Client: My target is a Uma2 family endonuclease from Nocardioides: MSVAIQPGDIRPSDEAQRFPMTWEEYLEADVVPSEYYEGALVVAAQPSQRHQNIEFRLQMILHQHVAPGTQVTRGWGWIPSGVREEVGPDLMVHDVTDEQRALSGTPHLIVEIVSTNRARDMIAKVQRYAAWGAPCYWIVDPRDHEVVTMDLVDGIYVQTARFTSGQATLRYGEVEVPVDVDALLA

My starting design is a 90-residue minibinder: SIADNIKNMNPEELIAAMDEIKDDLAVALREQAGGDEEVAAMTDEELVERFMAYIDGESDDDEEPEVSIDAAVLKAQYDKLLKKLKKLQQ

This is the structural model for those sequences.
Amino acid sequence: MSVAIQPGDIRPSDEAQRFPMTWEEYLEADVVPSEYYEGALVVAAQPSQRHQNIEFRLQMILHQHVAPGTQVTRGWGWIPSGVREEVGPDLMVHDVTDEQRALSGTPHLIVEIVSTNRARDMIAKVQRYAAWGAPCYWIVDPRDHEVVTMDLVDGIYVQTARFTSGQATLRYGEVEVPVDVDALLA
Amino acid sequence: SIADNIKNMNPEELIAAMDEIKDDLAVALREQAGGDEEVAAMTDEELVERFMAYIDGESDDDEEPEVSIDAAVLKAQYDKLLKKLKKLQQ
Repeated sequence: MSVAIQPGDIRPSDEAQRFPMTWEEYLEADVVPSEYYEGALVVAAQPSQRHQNIEFRLQMILHQHVAPGTQVTRGWGWIPSGVREEVGPDLMVHDVTDEQRALSGTPHLIVEIVSTNRARDMIAKVQRYAAWGAPCYWIVDPRDHEVVTMDLVDGIYVQTARFTSGQATLRYGEVEVPVDVDALLA
Repeated sequence: SIADNIKNMNPEELIAAMDEIKDDLAVALREQAGGDEEVAAMTDEELVERFMAYIDGESDDDEEPEVSIDAAVLKAQYDKLLKKLKKLQQ
């Protein structure tokens, strides 16, 4: 079975690209970074400089505050044990692990920084994070100049806080993360 | 709050929660639209139905709208409740 994706098939784009294939074909293609859900390889739109800078700032902040025995990774995949799908959140906080290919355990926190995303892809990922049990989810939206924090309660995410400016304390579990929202989103 | 008691909701409570989510969704969609004349002329029901049709239907290669965080989360919540409702009605 040959790989369906050639180097020239994936191009820089401001839109996500979808390539139907089986899970086995996806794993063989080993396109990184990438995602796989709903029977397709999903390649994200190329991130803007602003997105990259916000991601970096938040990763550095999280690195200073995460609980002992945990770490923050950027652009790394999550393939829950027994699941034939892969998501790649912008940031994850998870237990320290020797795994190289993707996290198999459940992260403590998922962070997404909003960019140009198709509605279906954004919804599909939120549904998966909830179904797979990620207990905390932060959404950072530079377009709306806001940060929203959410906890998973009985299978759905419930907003716990929304910050639009100034000094904020973001929370996941028992961990407090002080953030200057304006500096983060500059 | 919807999250406080979802696992114990009966079908009538689920339907009511889903209706409340639709109301919140209409608000989020209007905020996203920023005063667009076409959207302003639509009823809340029409706006939500159009959105659901785009997400659930055949608009996969069209100019599918970008969604706000609020709309995406509300849709995910709605779908979870719908799945539970369908299971209870079997």

Where do they meet?

Consultant: The binder's fourth helix lies across a largely hydrophobic target surface that includes Met122, Ile123, Val126, Met150 and Ile156. Binder loops reach target Ala119, Arg143 and Asp154. Every structure and effect on binding here is a computed prediction, presumably a reasonable guess, but unmeasured.

Client: Taking this as the working design, does the Ile6→His mutant hold the target more tightly?

Consultant: Seemingly not; its predicted grip loosens. In the binder's opening loop, Ile6 rests against target Asp154 and hydrogen-bonds to it through its own backbone. Histidine bonds to the backbone of Asp154 and also reaches target Ile156, so the contacts don't explain the loss.

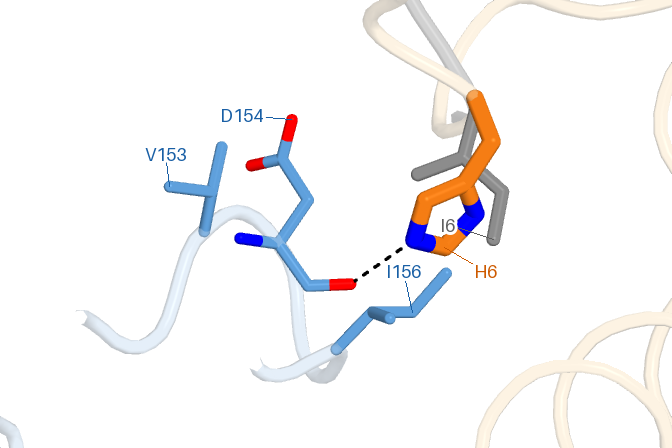
Ile6→His beside target Val153, Asp154 and Ile156, with the old side chain gray, the new one orange and target residues blue. Dashes in these pictures mark polar contacts in a single prediction; the description keeps to bonds found in a majority of the models.

Client: If we swap in Phe51→Leu, does the binder hold on any differently?

Consultant: Not really; the prediction is about the same. Phe51, in the third helix, only grazes target Ile123, and leucine makes no lasting contact. There is apparently little interface to lose here. Phe51 stays.

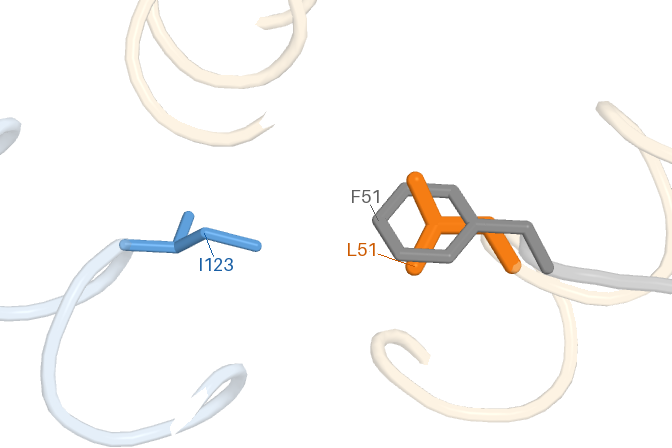
Phe51→Leu shown with target Ile123.

Client: Does Ala76→Glu do anything to binding at all?

Consultant: Yes, it is predicted to weaken it greatly. Ala76, in the fourth helix, sits against target Val126, and with glutamate the binder cannot be placed reliably. A long, charged side chain probably suits this hydrophobic contact poorly.

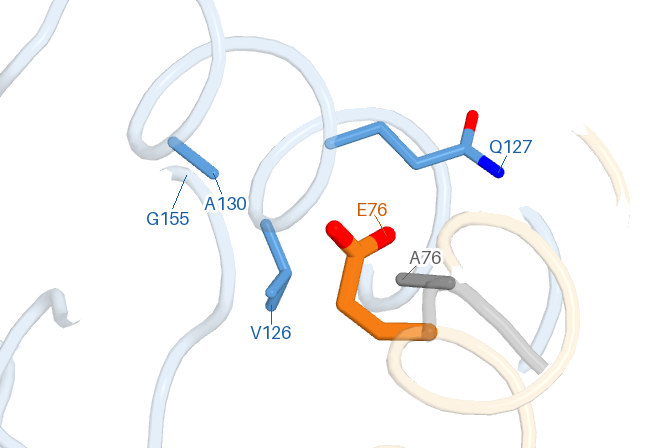
Ala76→Glu among target Val126, Gln127, Ala130 and Gly155.

Client: Say we engineer in Asn5→His, Ile69→Phe and Lys80→Ser. Gain, loss or no real change?

Consultant: No real change is predicted, so none is kept. In the fourth helix, Phe69 retains target Val114 and Ile139, leaves Asp141, and adds Glu112, Met122, Val126 and Tyr137. Binder Ser80 hydrogen-bonds to the backbone of target Gly155. However, His5 makes no stable contact, and the opening loop loses its bonds to target Asp154. Gains and losses may cancel.

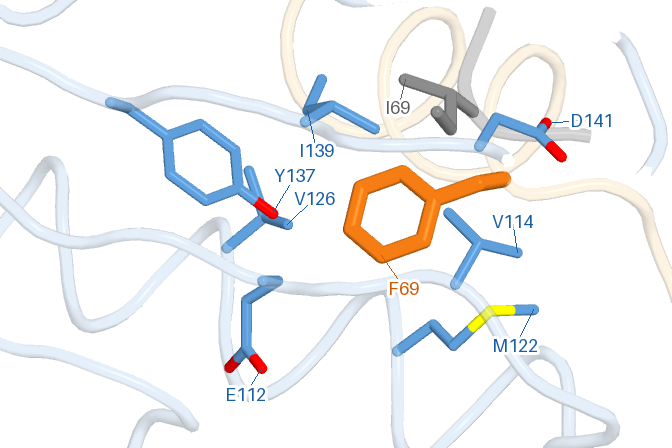
Ile69→Phe with target residues including Val114, Met122, Tyr137 and Ile139.

Client: Can a mutant with Ala3→Tyr, Asn5→Tyr and Ile6→His out-bind the working design?

Consultant: No, it is predicted to fall short. Position 3 trades target Val153 and Ile156 for Val158, while Tyr5 meets Ile156. Binder positions 6 and 7 both loosen their contact with target Asp154. The bulky rings may displace the loop, but no single mutation can take the blame.

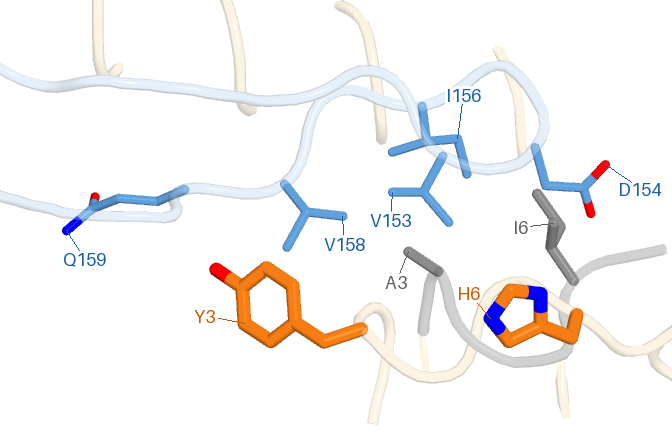
Ala3→Tyr and Ile6→His near target Val153, Asp154, Ile156 and Val158.

Client: With Phe51→Arg, does the binder become less sticky?

Consultant: Yes, far less sticky in the prediction. Where phenylalanine brushes target Ile123, arginine leaves the whole binding arrangement uncertain. Since leucine is tolerated, I infer that this position needs a hydrophobic residue, perhaps to support the binder's own fold.

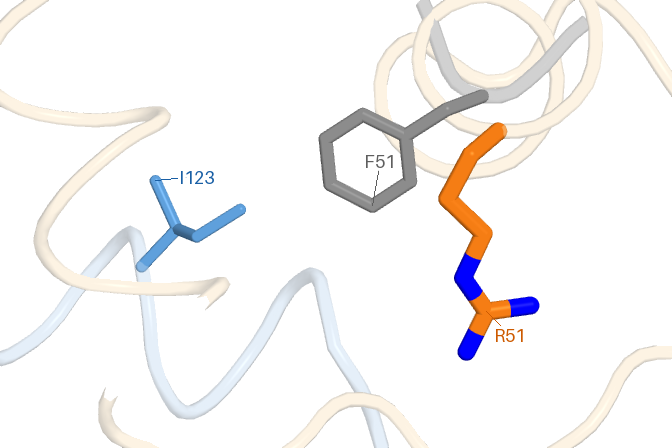
Phe51→Arg shown with target Ile123.

Client: Does the Ala76→Gly mutant grip more tightly?

Consultant: Seemingly not; its modelled grip loosens sharply. The methyl group facing target Val126 disappears, and no dependable complex emerges. Glycine probably leaves a gap, and its flexibility may also destabilize the helix.

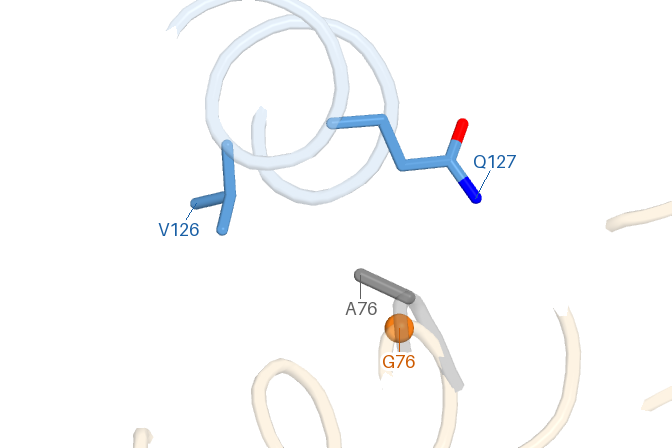
Ala76→Gly beside target Val126 and Gln127.

Client: If we swap in Asn5→Leu, Lys7→Tyr and Lys80→Ala, does the hold change?

Consultant: Yes, it is expected to slip. Leu5 finds no lasting partner, while binder positions 6 and 7 lose their backbone bonds to target Asp154. Ala80 keeps target Ile156 but leaves Gly155. A new salt bridge from binder Lys84 to Asp154 apparently cannot compensate.

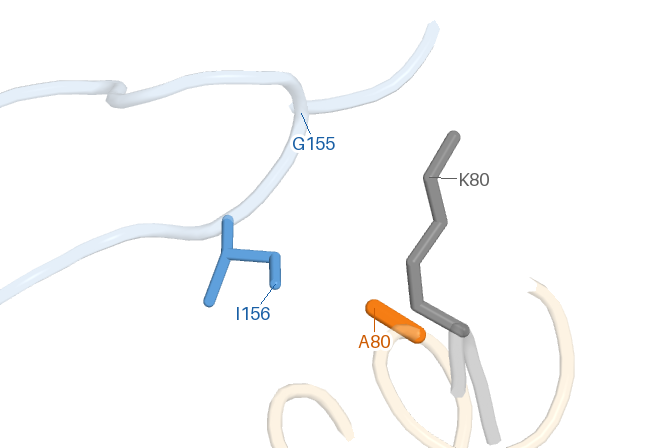
Lys80→Ala beside target Gly155 and Ile156.

Client: Does Ala76→Leu affect binding at all?

Consultant: Yes, predicted binding weakens greatly. Alanine's fit against target Val126 gives way to a complex too uncertain to interpret. Leucine is hydrophobic and favors helices, so bulk is the likely problem. Together with glutamate and glycine, it suggests a space that just fits a methyl group.

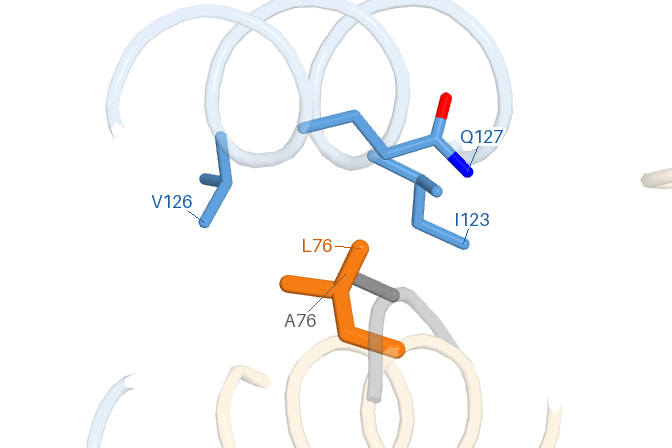
Ala76→Leu among target Ile123, Val126 and Gln127.

Client: Say we introduce Val67→Ile. Gain, loss or no real change?

Consultant: A predicted gain, making this the working design. In the loop before the fourth helix, Val67 touches target Ala119 and makes a backbone hydrogen bond to Arg143. Isoleucine loses that bond but spans Ala119 and Ile123, so its extra carbon plausibly covers more hydrophobic surface.

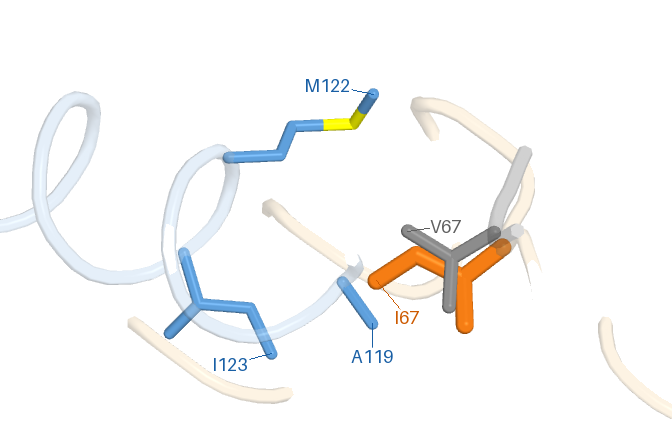
Val67→Ile beside target Ala119, Met122 and Ile123.

Client: Can Ala3→Pro, Pro11→Ala and Ile67→Val together out-bind that design?

Consultant: No, this mutant is predicted to fall short, so Ile67 stays. Pro3 loses target Val153, and Val67 gives up target Ile123. Position 11, in the first helix, has no stable target contact either way. Either lost contact could contribute.

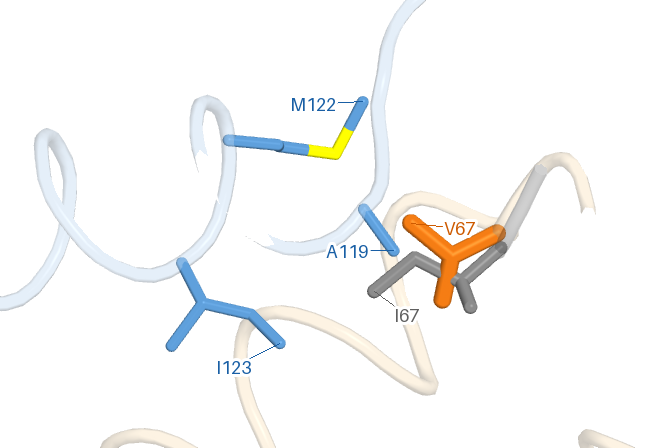
Ile67→Val beside target Ala119, Met122 and Ile123.

Client: With Ala16→Glu, Arg50→Ser and Ile67→Val, does the binder become less sticky?

Consultant: No, it is predicted to become stickier, and all three carry forward. Val67 keeps target Ala119, exchanges Ile123 for Met122, and bonds backbone to backbone with Asn117. Binder Glu64 also gains a bond to the backbone of Ala119. Because valine merely restores the starting residue, the other mutations, in the first and third helices, seem to matter. Neither steadily touches the target, so the contacts don't reveal which helps or how.

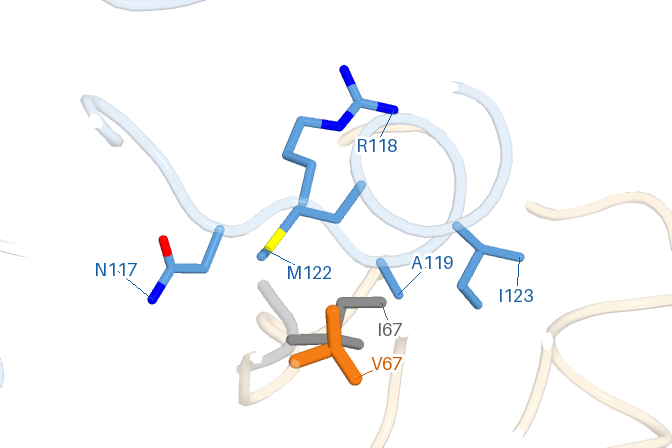
Ile67→Val with target Asn117, Arg118, Ala119, Met122 and Ile123.

Client: Does the Lys75→Ile mutant hold on more tightly?

Consultant: Seemingly not; its computed grip stays similar, and Lys75 remains. Either side chain leans from the fourth helix onto target Ile123, suggesting that lysine's carbon chain already does the job. Meanwhile, binder Ile55 loses touch with Ile123.

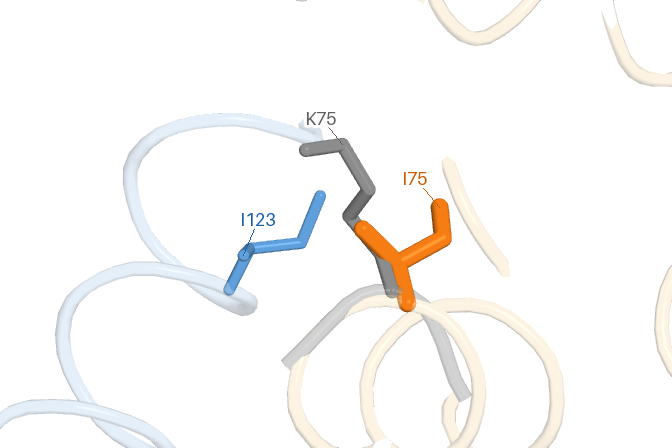
Lys75→Ile beside target Ile123.

Client: If we swap in Gln77→Ile, is the hold any different?

Consultant: Not really, by the prediction, so Gln77 stays. Isoleucine preserves this fourth-helix contact with target Ile156 but cannot make glutamine's hydrogen bond to the backbone of target Tyr157. That bond seems dispensable, or perhaps hydrophobic contact offsets its loss.

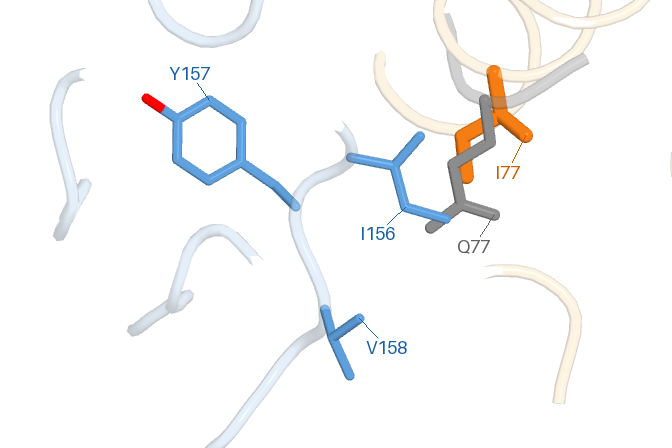
Gln77→Ile near target Ile156, Tyr157 and Val158.

Client: Does Lys80→Tyr do anything to binding?

Consultant: Yes, it strengthens predicted binding and joins the working design. Both residues lie against target Gly155 and Ile156, so the partners alone don't explain it. A flat ring may cover the exposed glycine backbone and neighboring isoleucine better than flexible lysine does.

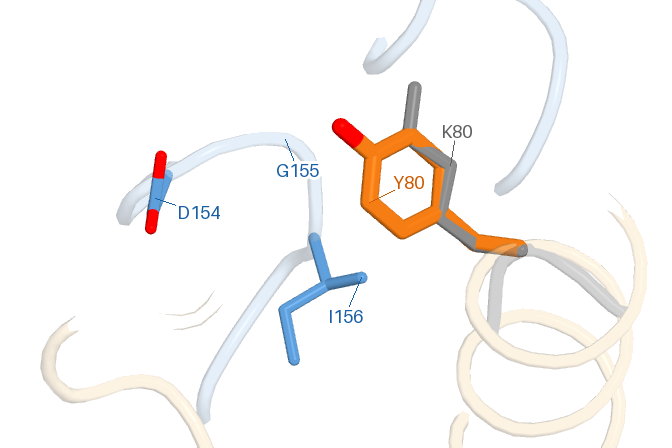
Lys80→Tyr beside target Asp154, Gly155 and Ile156.

Client: Which design comes out best overall?

Consultant: The one carrying Ala16→Glu, Arg50→Ser and Lys80→Tyr, with a confidently modelled interface and far better predicted binding than the start: SIADNIKNMNPEELIEAMDEIKDDLAVALREQAGGDEEVAAMTDEELVESFMAYIDGESDDDEEPEVSIDAAVLKAQYDYLLKKLKKLQQ

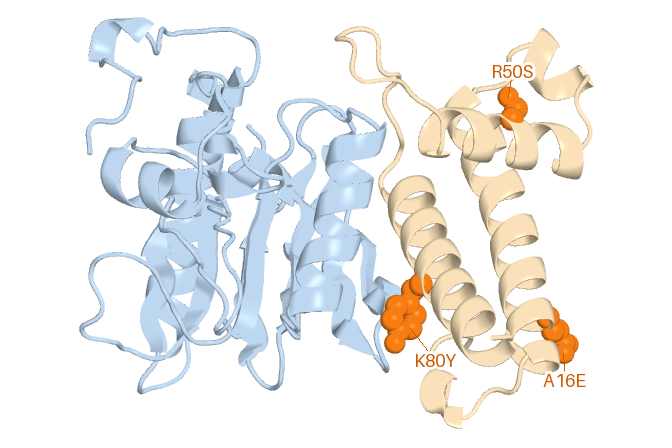
The final complex, with the target pale blue, the binder pale orange and side chains that differ from the start as orange spheres.

Client: What does this target want from a binder?

Consultant: The predictions favor a helix presenting hydrophobic Ile69, Ala72 and Val73 to the target's Met122, Ile139 and Met150 patch, with alanine specifically at 76 against Val126, and tyrosine at 80 over Gly155 and Ile156. Binder positions 75 and 77 accept isoleucine without benefit.

Around that helix, the predictions favor a branched hydrophobic residue at 67 beside target Ala119, and an opening loop whose backbone at 6 and 7 bonds to target Asp154. Binder Glu16 and Ser50 are best kept together, since no mutant separates their effects. The predictions argue against enlarging or shrinking Ala76, putting arginine at 51 or histidine at 6, and probably against crowding the opening loop with aromatic rings.